A nanobody against a stage 0 sporulation protein A homolog

The surface this nanobody covers is mostly helical, with a neighboring loop, and it mixes hydrophobic side chains with charged ones. It belongs to a stage 0 sporulation protein A homolog from Thermoanaerobacteraceae. All structures here are computed, so read every effect on binding as a prediction, not a measurement.

Target sequence: MSYILVIDDEPLICWLVEEALRESGYRVKTAPDWQKGLSLAREEAPALVLVDLKLPGKSGVAVLDELARLAPGVPGVLITGEPGEVSVPQAAFVLRKPFDLSDLRRLVQEMVPLSGKP

Starting nanobody: QVQLVETGGGLVQAGGSLRLSCVASGGIPSNRVIGWFRQAPGKERDFVAGIRIASSSTYYQDSVKGRFTISRDNAKNTVYLQMNSLKPEDTAVYYCKAISFLSLLSNDDDEVWGRGTLVTVSS

Here is the predicted structure of the unmutated complex.
């Protein structure tokens, strides 16, 4: 089972998301910026990408475009605080703030089921 | 709201150690993180270390890794920050705070901070 990639420039958010997903049994890698995120995906394709819409220097949408070329078929979840309807064809799902960690765990479990789960 | 009081600060020579305490009145919700922050004169408040109450998992800012250890004592509703190999740049007022994931998402800076505890590291 490949890993969940989390790209967010807030280190406490990365830490808490990583911990919550590890508690569910996932391998997780985090990246503080888009450059590290793409580098990790190039080394080993993730099973799922969680990426914040607003990153320093690059939109999360642009990161998903790059990932589609580097690792075709890897689903992406775009995390956004933007109000209103956001249509992002590059994303398999758009996760709107606010959400708690249980919502995130549920979404990831639905998108990347672990072995032995019904 | 969880009320937190910081204690244990003082004057210490470089290379010395101090242990700070963060004492909660009324218990800490299991879905919270207790974080230590510090603010040097004329600087913004910086994150130092955190501990998840549910799992006891910890996270450290790079500048303190290997020197500081955060821990907790469930029986006393207390979180500790053991600070070893102290340097003059560690001089600051230290604060502890109960943080939720939702508050991190909202980037809410209006939360009330305690008095803190002053740590002074002399050369």

Residues are numbered sequentially along each chain, without an antibody numbering scheme. Every mutation is in the nanobody, and each variant is made from and compared with the current lead, initially the starting design.

What does Leu105→Pro do in CDR3, where the leucine rests against the target's Lys97 and Phe99? It is predicted to diminish binding. The variant has no reliable placement on the target. Proline shortens the side chain's reach and constrains the backbone, either of which could disturb the fit.

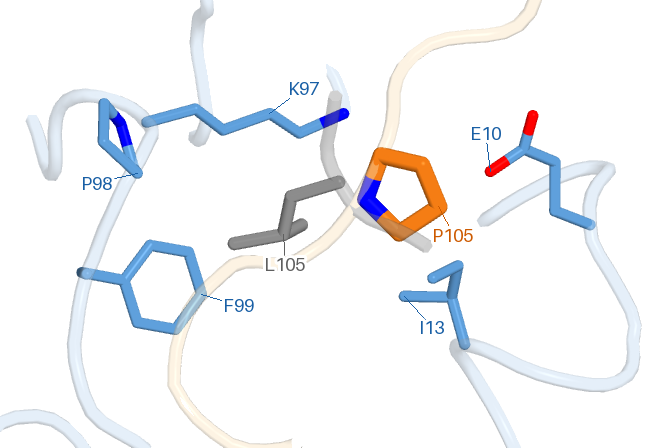
Leu105→Pro near target Ile13, Lys97 and Phe99, with the old side chain gray, the new one orange and the target's residues blue. Each close-up shows one of several predicted models, with close polar atoms joined by dashes; some don't hold up in repeat predictions, and the text doesn't count them.

How does the pair Gly50→Asp and Phe101→Glu fare? Gly50 in CDR2 grazes the target's Trp15, while Phe101 in CDR3 lies against target Leu16, Val17, Phe99, Asp100 and Leu101. The modelled interaction gets much weaker, and the pose is uncertain. Putting negative charges against largely hydrophobic surface is probably costly, though the two effects cannot be separated.

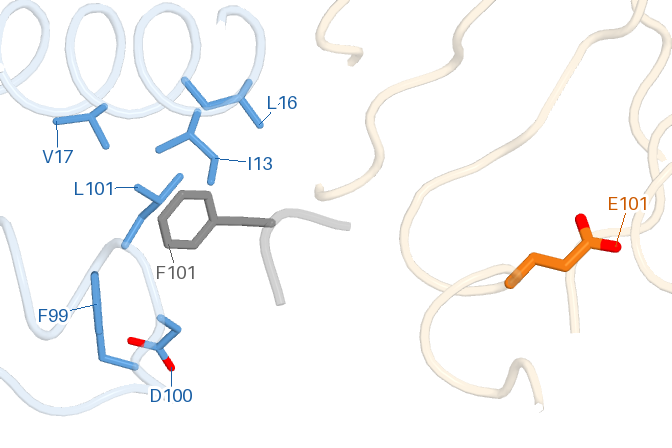
Phe101→Glu, with the variant laid onto the earlier design's pose, near target Leu16, Val17, Phe99 and Leu101.

What about Gly50→Met alone, at the same light contact with target Trp15? This is expected to hurt binding. No dependable pose emerges. Methionine is uncharged, so the likelier problem is a lack of room where glycine has no side chain.

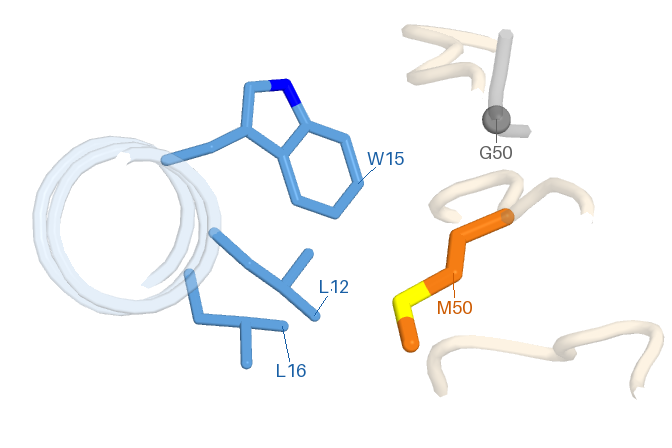
Gly50→Met beside target Leu12, Trp15 and Leu16.

How does Phe101→Tyr affect the ring that sits among the target's Leu16, Val17, Phe99, Asp100 and Leu101? The mutation is predicted to impair binding, and the model cannot place the variant with confidence. Tyrosine adds only a hydroxyl, which may be crowded here or lack a hydrogen-bond partner.

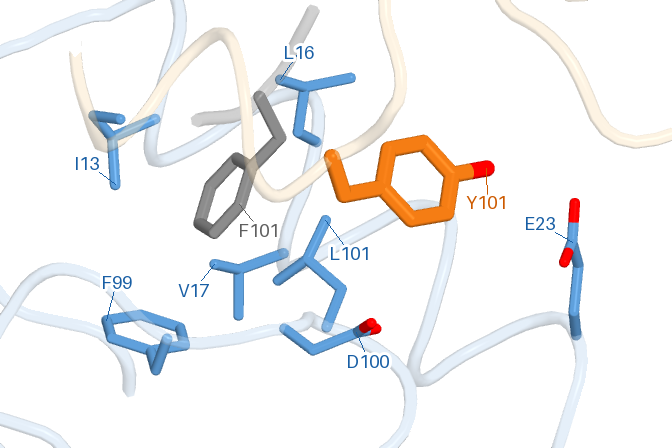
Phe101→Tyr among target Leu16, Val17, Phe99 and Leu101.

What happens with Arg52→Tyr and Leu104→Phe together? Arg52 in CDR2 touches target Trp15 and forms a salt bridge with Glu23, and Leu104 in CDR3 meets target Leu12 and Ile13. Predicted binding is about unchanged, so the current lead stays. Tyr52 lies along the target's Trp15, Glu19 and Glu23, hydrogen bonding to Glu23, while Phe104 meets Leu12 and Leu16. The nanobody's Ser55 gains a hydrogen bond to target Glu19, but its Leu105 loses target Lys97 and Phe99. Gains and losses may cancel.

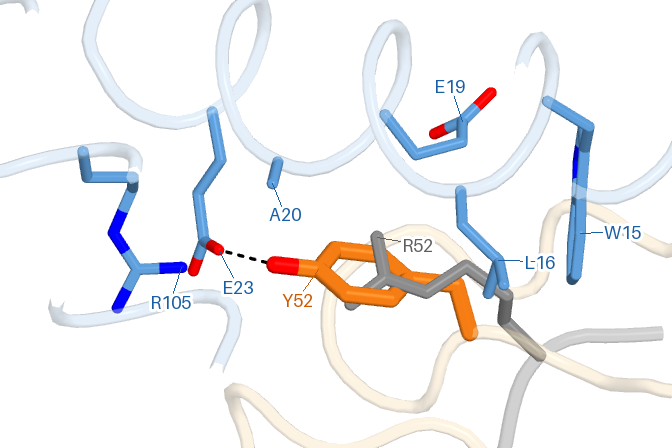
Arg52→Tyr beside target Trp15, Glu19 and Glu23.

What follows from Val33→Thr with Tyr59→His? Val33 in CDR1 contacts the target's Trp15 and Leu16, and Tyr59 in CDR2 contacts its Pro11 and Trp15. The modelled interaction holds about steady, and the pair is not kept. Both new residues retain Trp15 but give up their other neighbor. Threonine resembles valine in shape and histidine is still a flat ring, which may be enough.

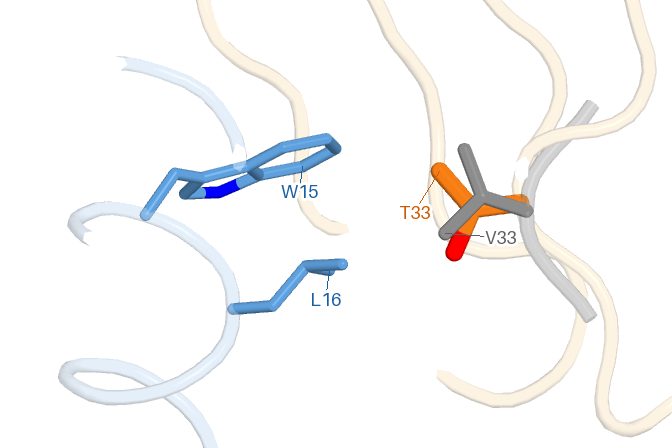
Val33→Thr next to target Trp15 and Leu16.

And if the same valine changes as Val33→Gly, alongside Phe101→His in the hydrophobic patch around target Leu16, Val17 and Phe99? The pair is predicted to diminish binding sharply, leaving no trustworthy pose. One mutation removes a side chain and the other makes a ring smaller and more polar, so both plausibly cost hydrophobic contact.

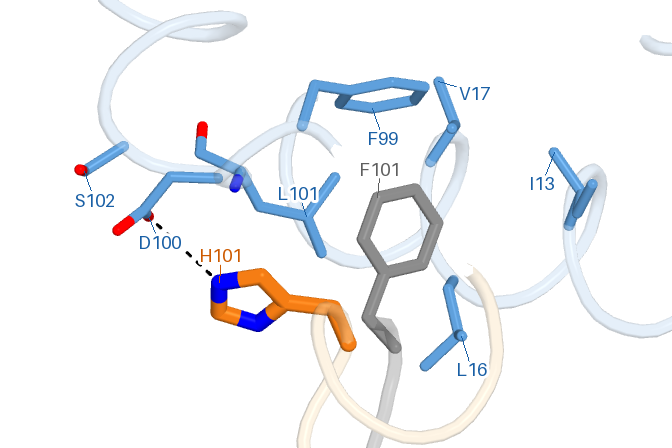
Phe101→His near target Leu16, Val17, Phe99 and Leu101.

What is the effect of Tyr59→Ser, at the ring that leans on the target's Pro11 and Trp15? The modelled interaction gets weaker, and the binding position is unresolved. Serine offers a hydroxyl but no ring, which suggests that the flat surface is what matters here.

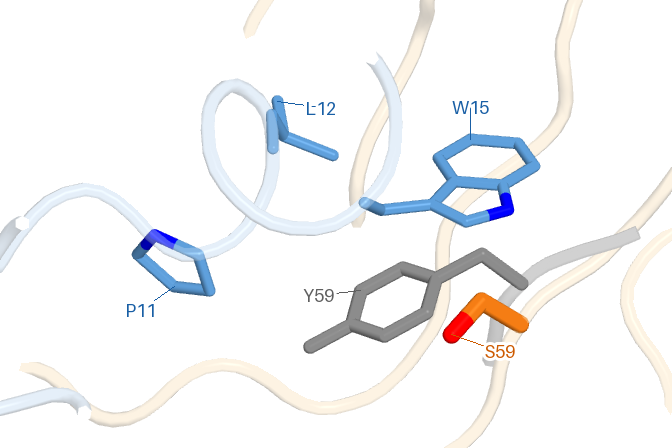
Tyr59→Ser near target Pro11, Leu12 and Trp15.

Where does Ser55→Val take the design, given that this CDR2 serine only brushes target Glu19? It is predicted to boost binding, and the variant becomes the current lead. Val55 makes no consistent contact with the target, so the contacts do not explain the gain. An effect on the loop's shape is possible.

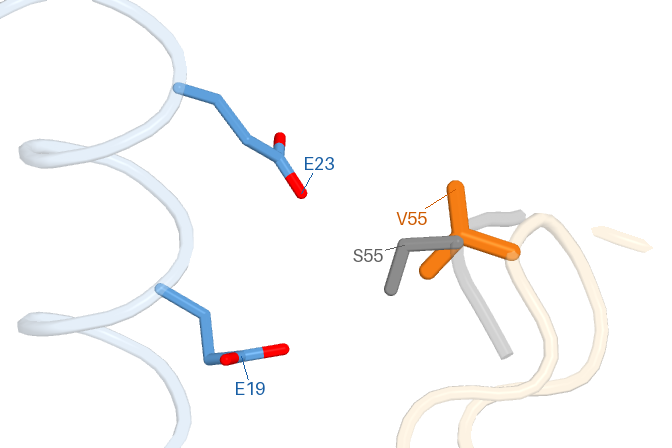
Ser55→Val near target Glu19 and Glu23.

How does the new lead respond to Tyr59→Lys, again at the contact with target Pro11 and Trp15? This is expected to hurt binding badly. Lys59 keeps only Trp15. Elsewhere, the nanobody's Lys97 gains a salt bridge to target Glu10, but its Phe101 loses target Val17, Phe99 and Asp100. A flexible, charged chain seems a poor substitute for a ring and may let the whole nanobody shift.

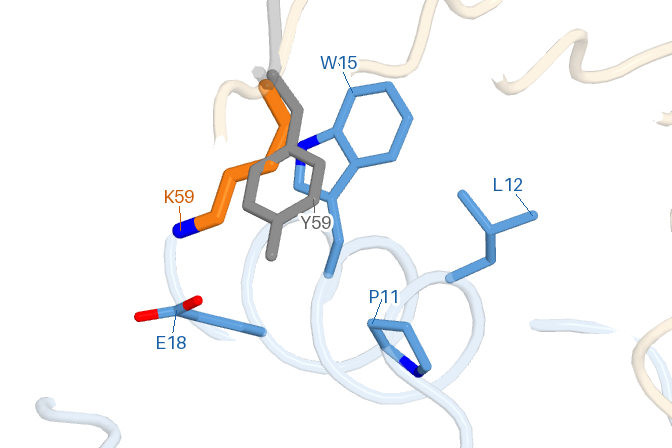
Tyr59→Lys beside target Pro11, Trp15 and Glu18.

What does Ser57→Tyr do in CDR2, where the serine hydrogen bonds to the target's Glu19? Predicted binding is strongly impaired, and no convincing pose is found. Tyrosine carries its hydroxyl much farther from the backbone, so it probably loses that bond while crowding the helix.

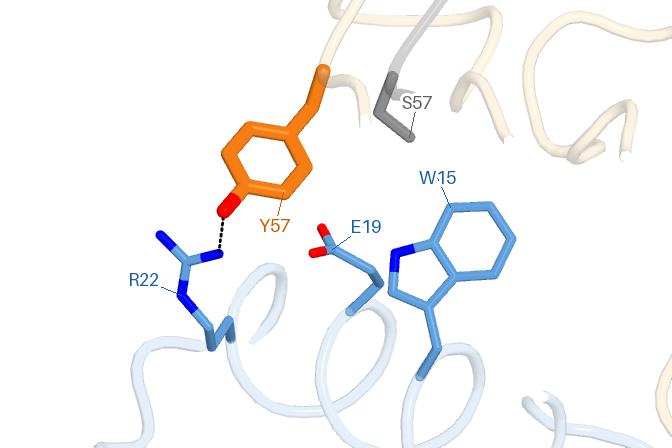
Ser57→Tyr near target Trp15, Glu19 and Arg22.

What comes of Arg52→Trp with Leu104→Ile? In the current lead, Arg52 runs along target Trp15, Leu16 and Glu19 and forms salt bridges with Glu19 and Glu23. The nanobody's Leu104 touches target Leu12 and Ile13. The modelled interaction gets far weaker, with no settled pose. Bulky tryptophan cannot form salt bridges and may fit the acidic edge less well than tyrosine, but neither mutation is tested alone.

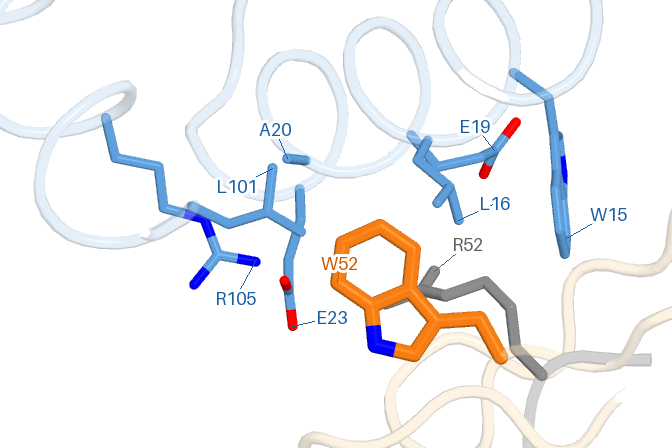
Arg52→Trp near target Trp15, Leu16, Glu19 and Glu23.

How does Gly50→Arg play out at the glancing contact with target Trp15? It is predicted to impair binding severely, and the placement is again unreliable. Acidic, neutral and basic replacements have all appeared in poorer variants, which points to tight space, perhaps with an added penalty for burying charge.

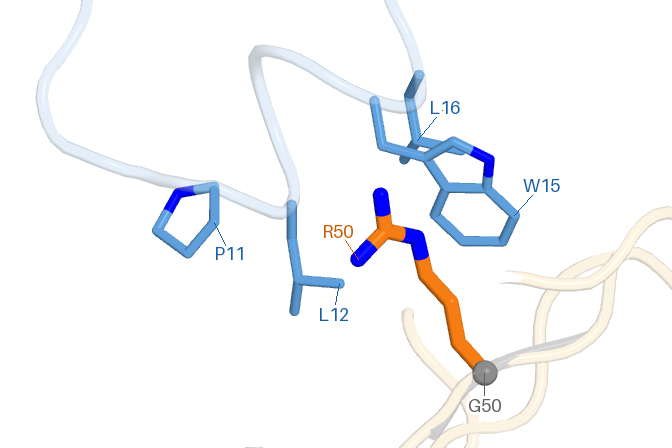
Gly50→Arg, with the variant laid onto the earlier design's pose, near target Pro11, Leu12, Trp15 and Leu16.

What happens with Leu102→Glu in CDR3, where the leucine lies against the target's Phe99 and Asp100? The modelled interaction gets stronger, and this variant takes over as the current lead. Glu102 forms a salt bridge with target Arg105 and a backbone-to-backbone hydrogen bond with target Leu101. The nanobody's Phe47 gains target Pro11 and Trp15, and its Ile99 gains Leu12, although its Phe101 leaves Ile13 and Val17. This position seems to suit a polar residue, and the resettled interface may contribute too.

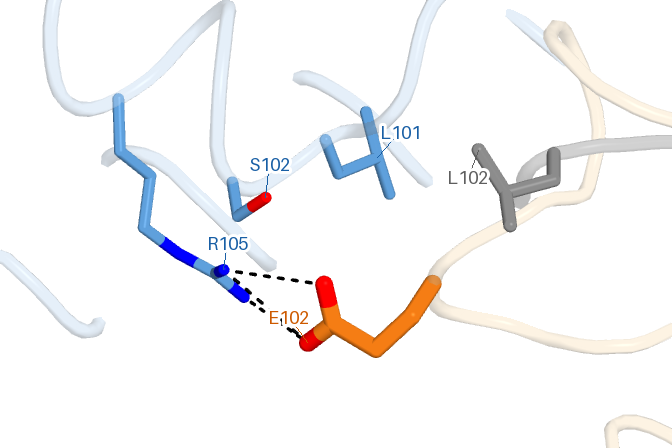
Leu102→Glu, with the old binder laid onto the new pose, near target Leu101, Ser102 and Arg105.

What about Thr58→Ala with Ser103→Asn? Thr58 in CDR2 skims target Trp15, and Ser103 in CDR3 skims target Asp100. Together they are expected to hurt binding considerably. The new residues touch the same neighbors just as lightly, so the contacts offer no explanation.

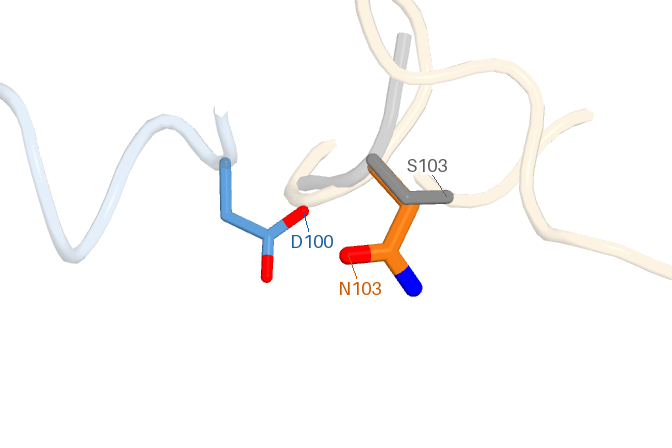
Ser103→Asn beside target Asp100.

How do Tyr59→Val and Leu105→Phe fare together? Tyr59 rests on target Pro11 and Trp15, while Leu105 now contacts target Ile13 and Phe99 and shares a backbone hydrogen bond with Phe99. The pair is predicted to diminish binding greatly. Phe105 keeps those contacts and adds target Val17 and Leu101, but Val59 holds only Trp15. The nanobody's Phe47 also loses Trp15, and Arg52 loses its salt bridge to target Glu23. Given the earlier variants at position 59, the missing ring is the likelier cause.

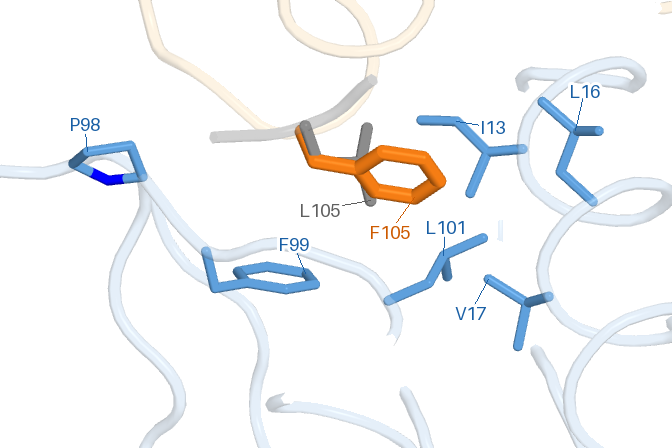
Leu105→Phe near target Ile13, Val17, Phe99 and Leu101.

What if Leu105→Phe comes with Leu104→Ile instead? The nanobody's Leu104 currently touches target Leu12 and Leu16, and its Leu105 touches Ile13 and Phe99. This pair is predicted to improve binding and is carried forward in the current lead. Ile104 meets target Ile13, Leu16 and Leu101, and Phe105 reaches Ile13, Val17, Ile79, Lys97, Phe99 and Leu101. Fuller hydrophobic packing seems to outweigh a cost at Glu102, which loses its salt bridge and sits near the like-charged target Asp100. Both mutations appeared earlier in poorer variants, so a pair's outcome need not describe each member.

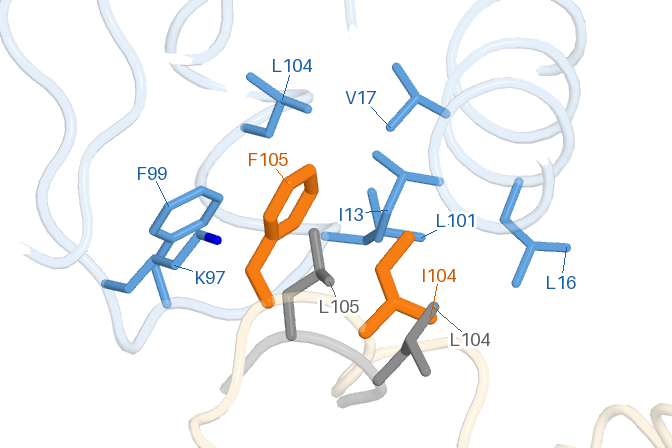
Leu104→Ile and Leu105→Phe among target Ile13, Leu16, Val17, Phe99 and Leu101.

What results from Thr58→Asp with Phe105→Met? Thr58 lightly touches target Trp15, and Phe105 spans the patch from target Ile13 and Val17 to Ile79 and Phe99. The modelled interaction gets weaker. Met105 keeps only Ile13 and Phe99, with a backbone hydrogen bond to the latter, although Glu102 regains its salt bridge to target Arg105. Reduced packing is a plausible reason, but Asp58, still at the fringe of Trp15, may also contribute.

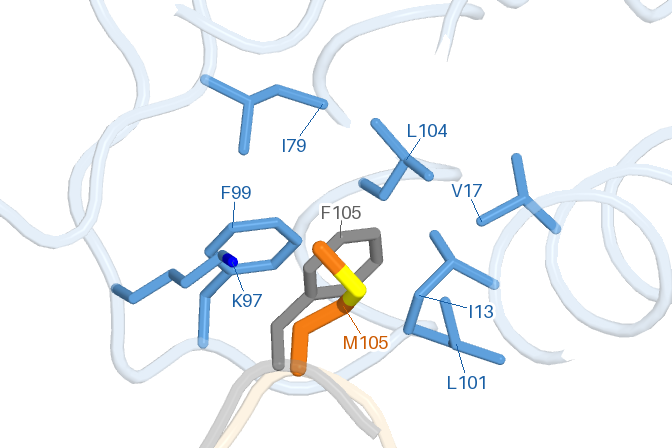
Phe105→Met near target Ile13, Val17, Ile79 and Phe99.

The best design overall carries Ser55→Val, Leu102→Glu, Leu104→Ile and Leu105→Phe. It is predicted to bind far better than the starting nanobody, and its interface is modelled with confidence.

Final nanobody: QVQLVETGGGLVQAGGSLRLSCVASGGIPSNRVIGWFRQAPGKERDFVAGIRIAVSSTYYQDSVKGRFTISRDNAKNTVYLQMNSLKPEDTAVYYCKAISFESIFSNDDDEVWGRGTLVTVSS

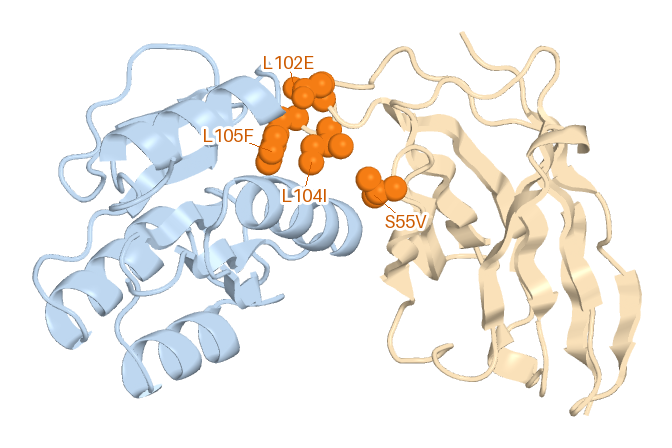
The whole final complex, with the target pale blue, the nanobody pale orange and the side chains that differ from the start shown as orange spheres.

The predictions favor hydrophobic CDR3 side chains over the patch formed by the target's Ile13, Leu16, Val17, Ile79, Phe99 and Leu101. In the nanobody, that means phenylalanine at 101, with isoleucine at 104 and phenylalanine at 105 supported as a pair. Glutamate is favored over leucine at 102, where it ends up hydrogen bonding to the backbone of target Leu101 and Ser102, without the salt bridge to Arg105.

Around the target's Trp15, the models favor an aromatic ring at nanobody position 59 and glycine at 50, with Val33 and framework Phe47 completing the contact. The acidic edge at target Glu19 and Glu23 suits hydrogen-bond donors, supplied by Arg52 and the small Ser57. Valine is preferred to serine at 55 for reasons the contacts do not reveal.

The predictions argue against polar or charged replacements at 101, added bulk at 50 or 57, loss of the ring at 59 and proline at 105. They also suggest caution at 58 and 103, where residues that hardly meet the target were changed only in variants with weaker predicted binding.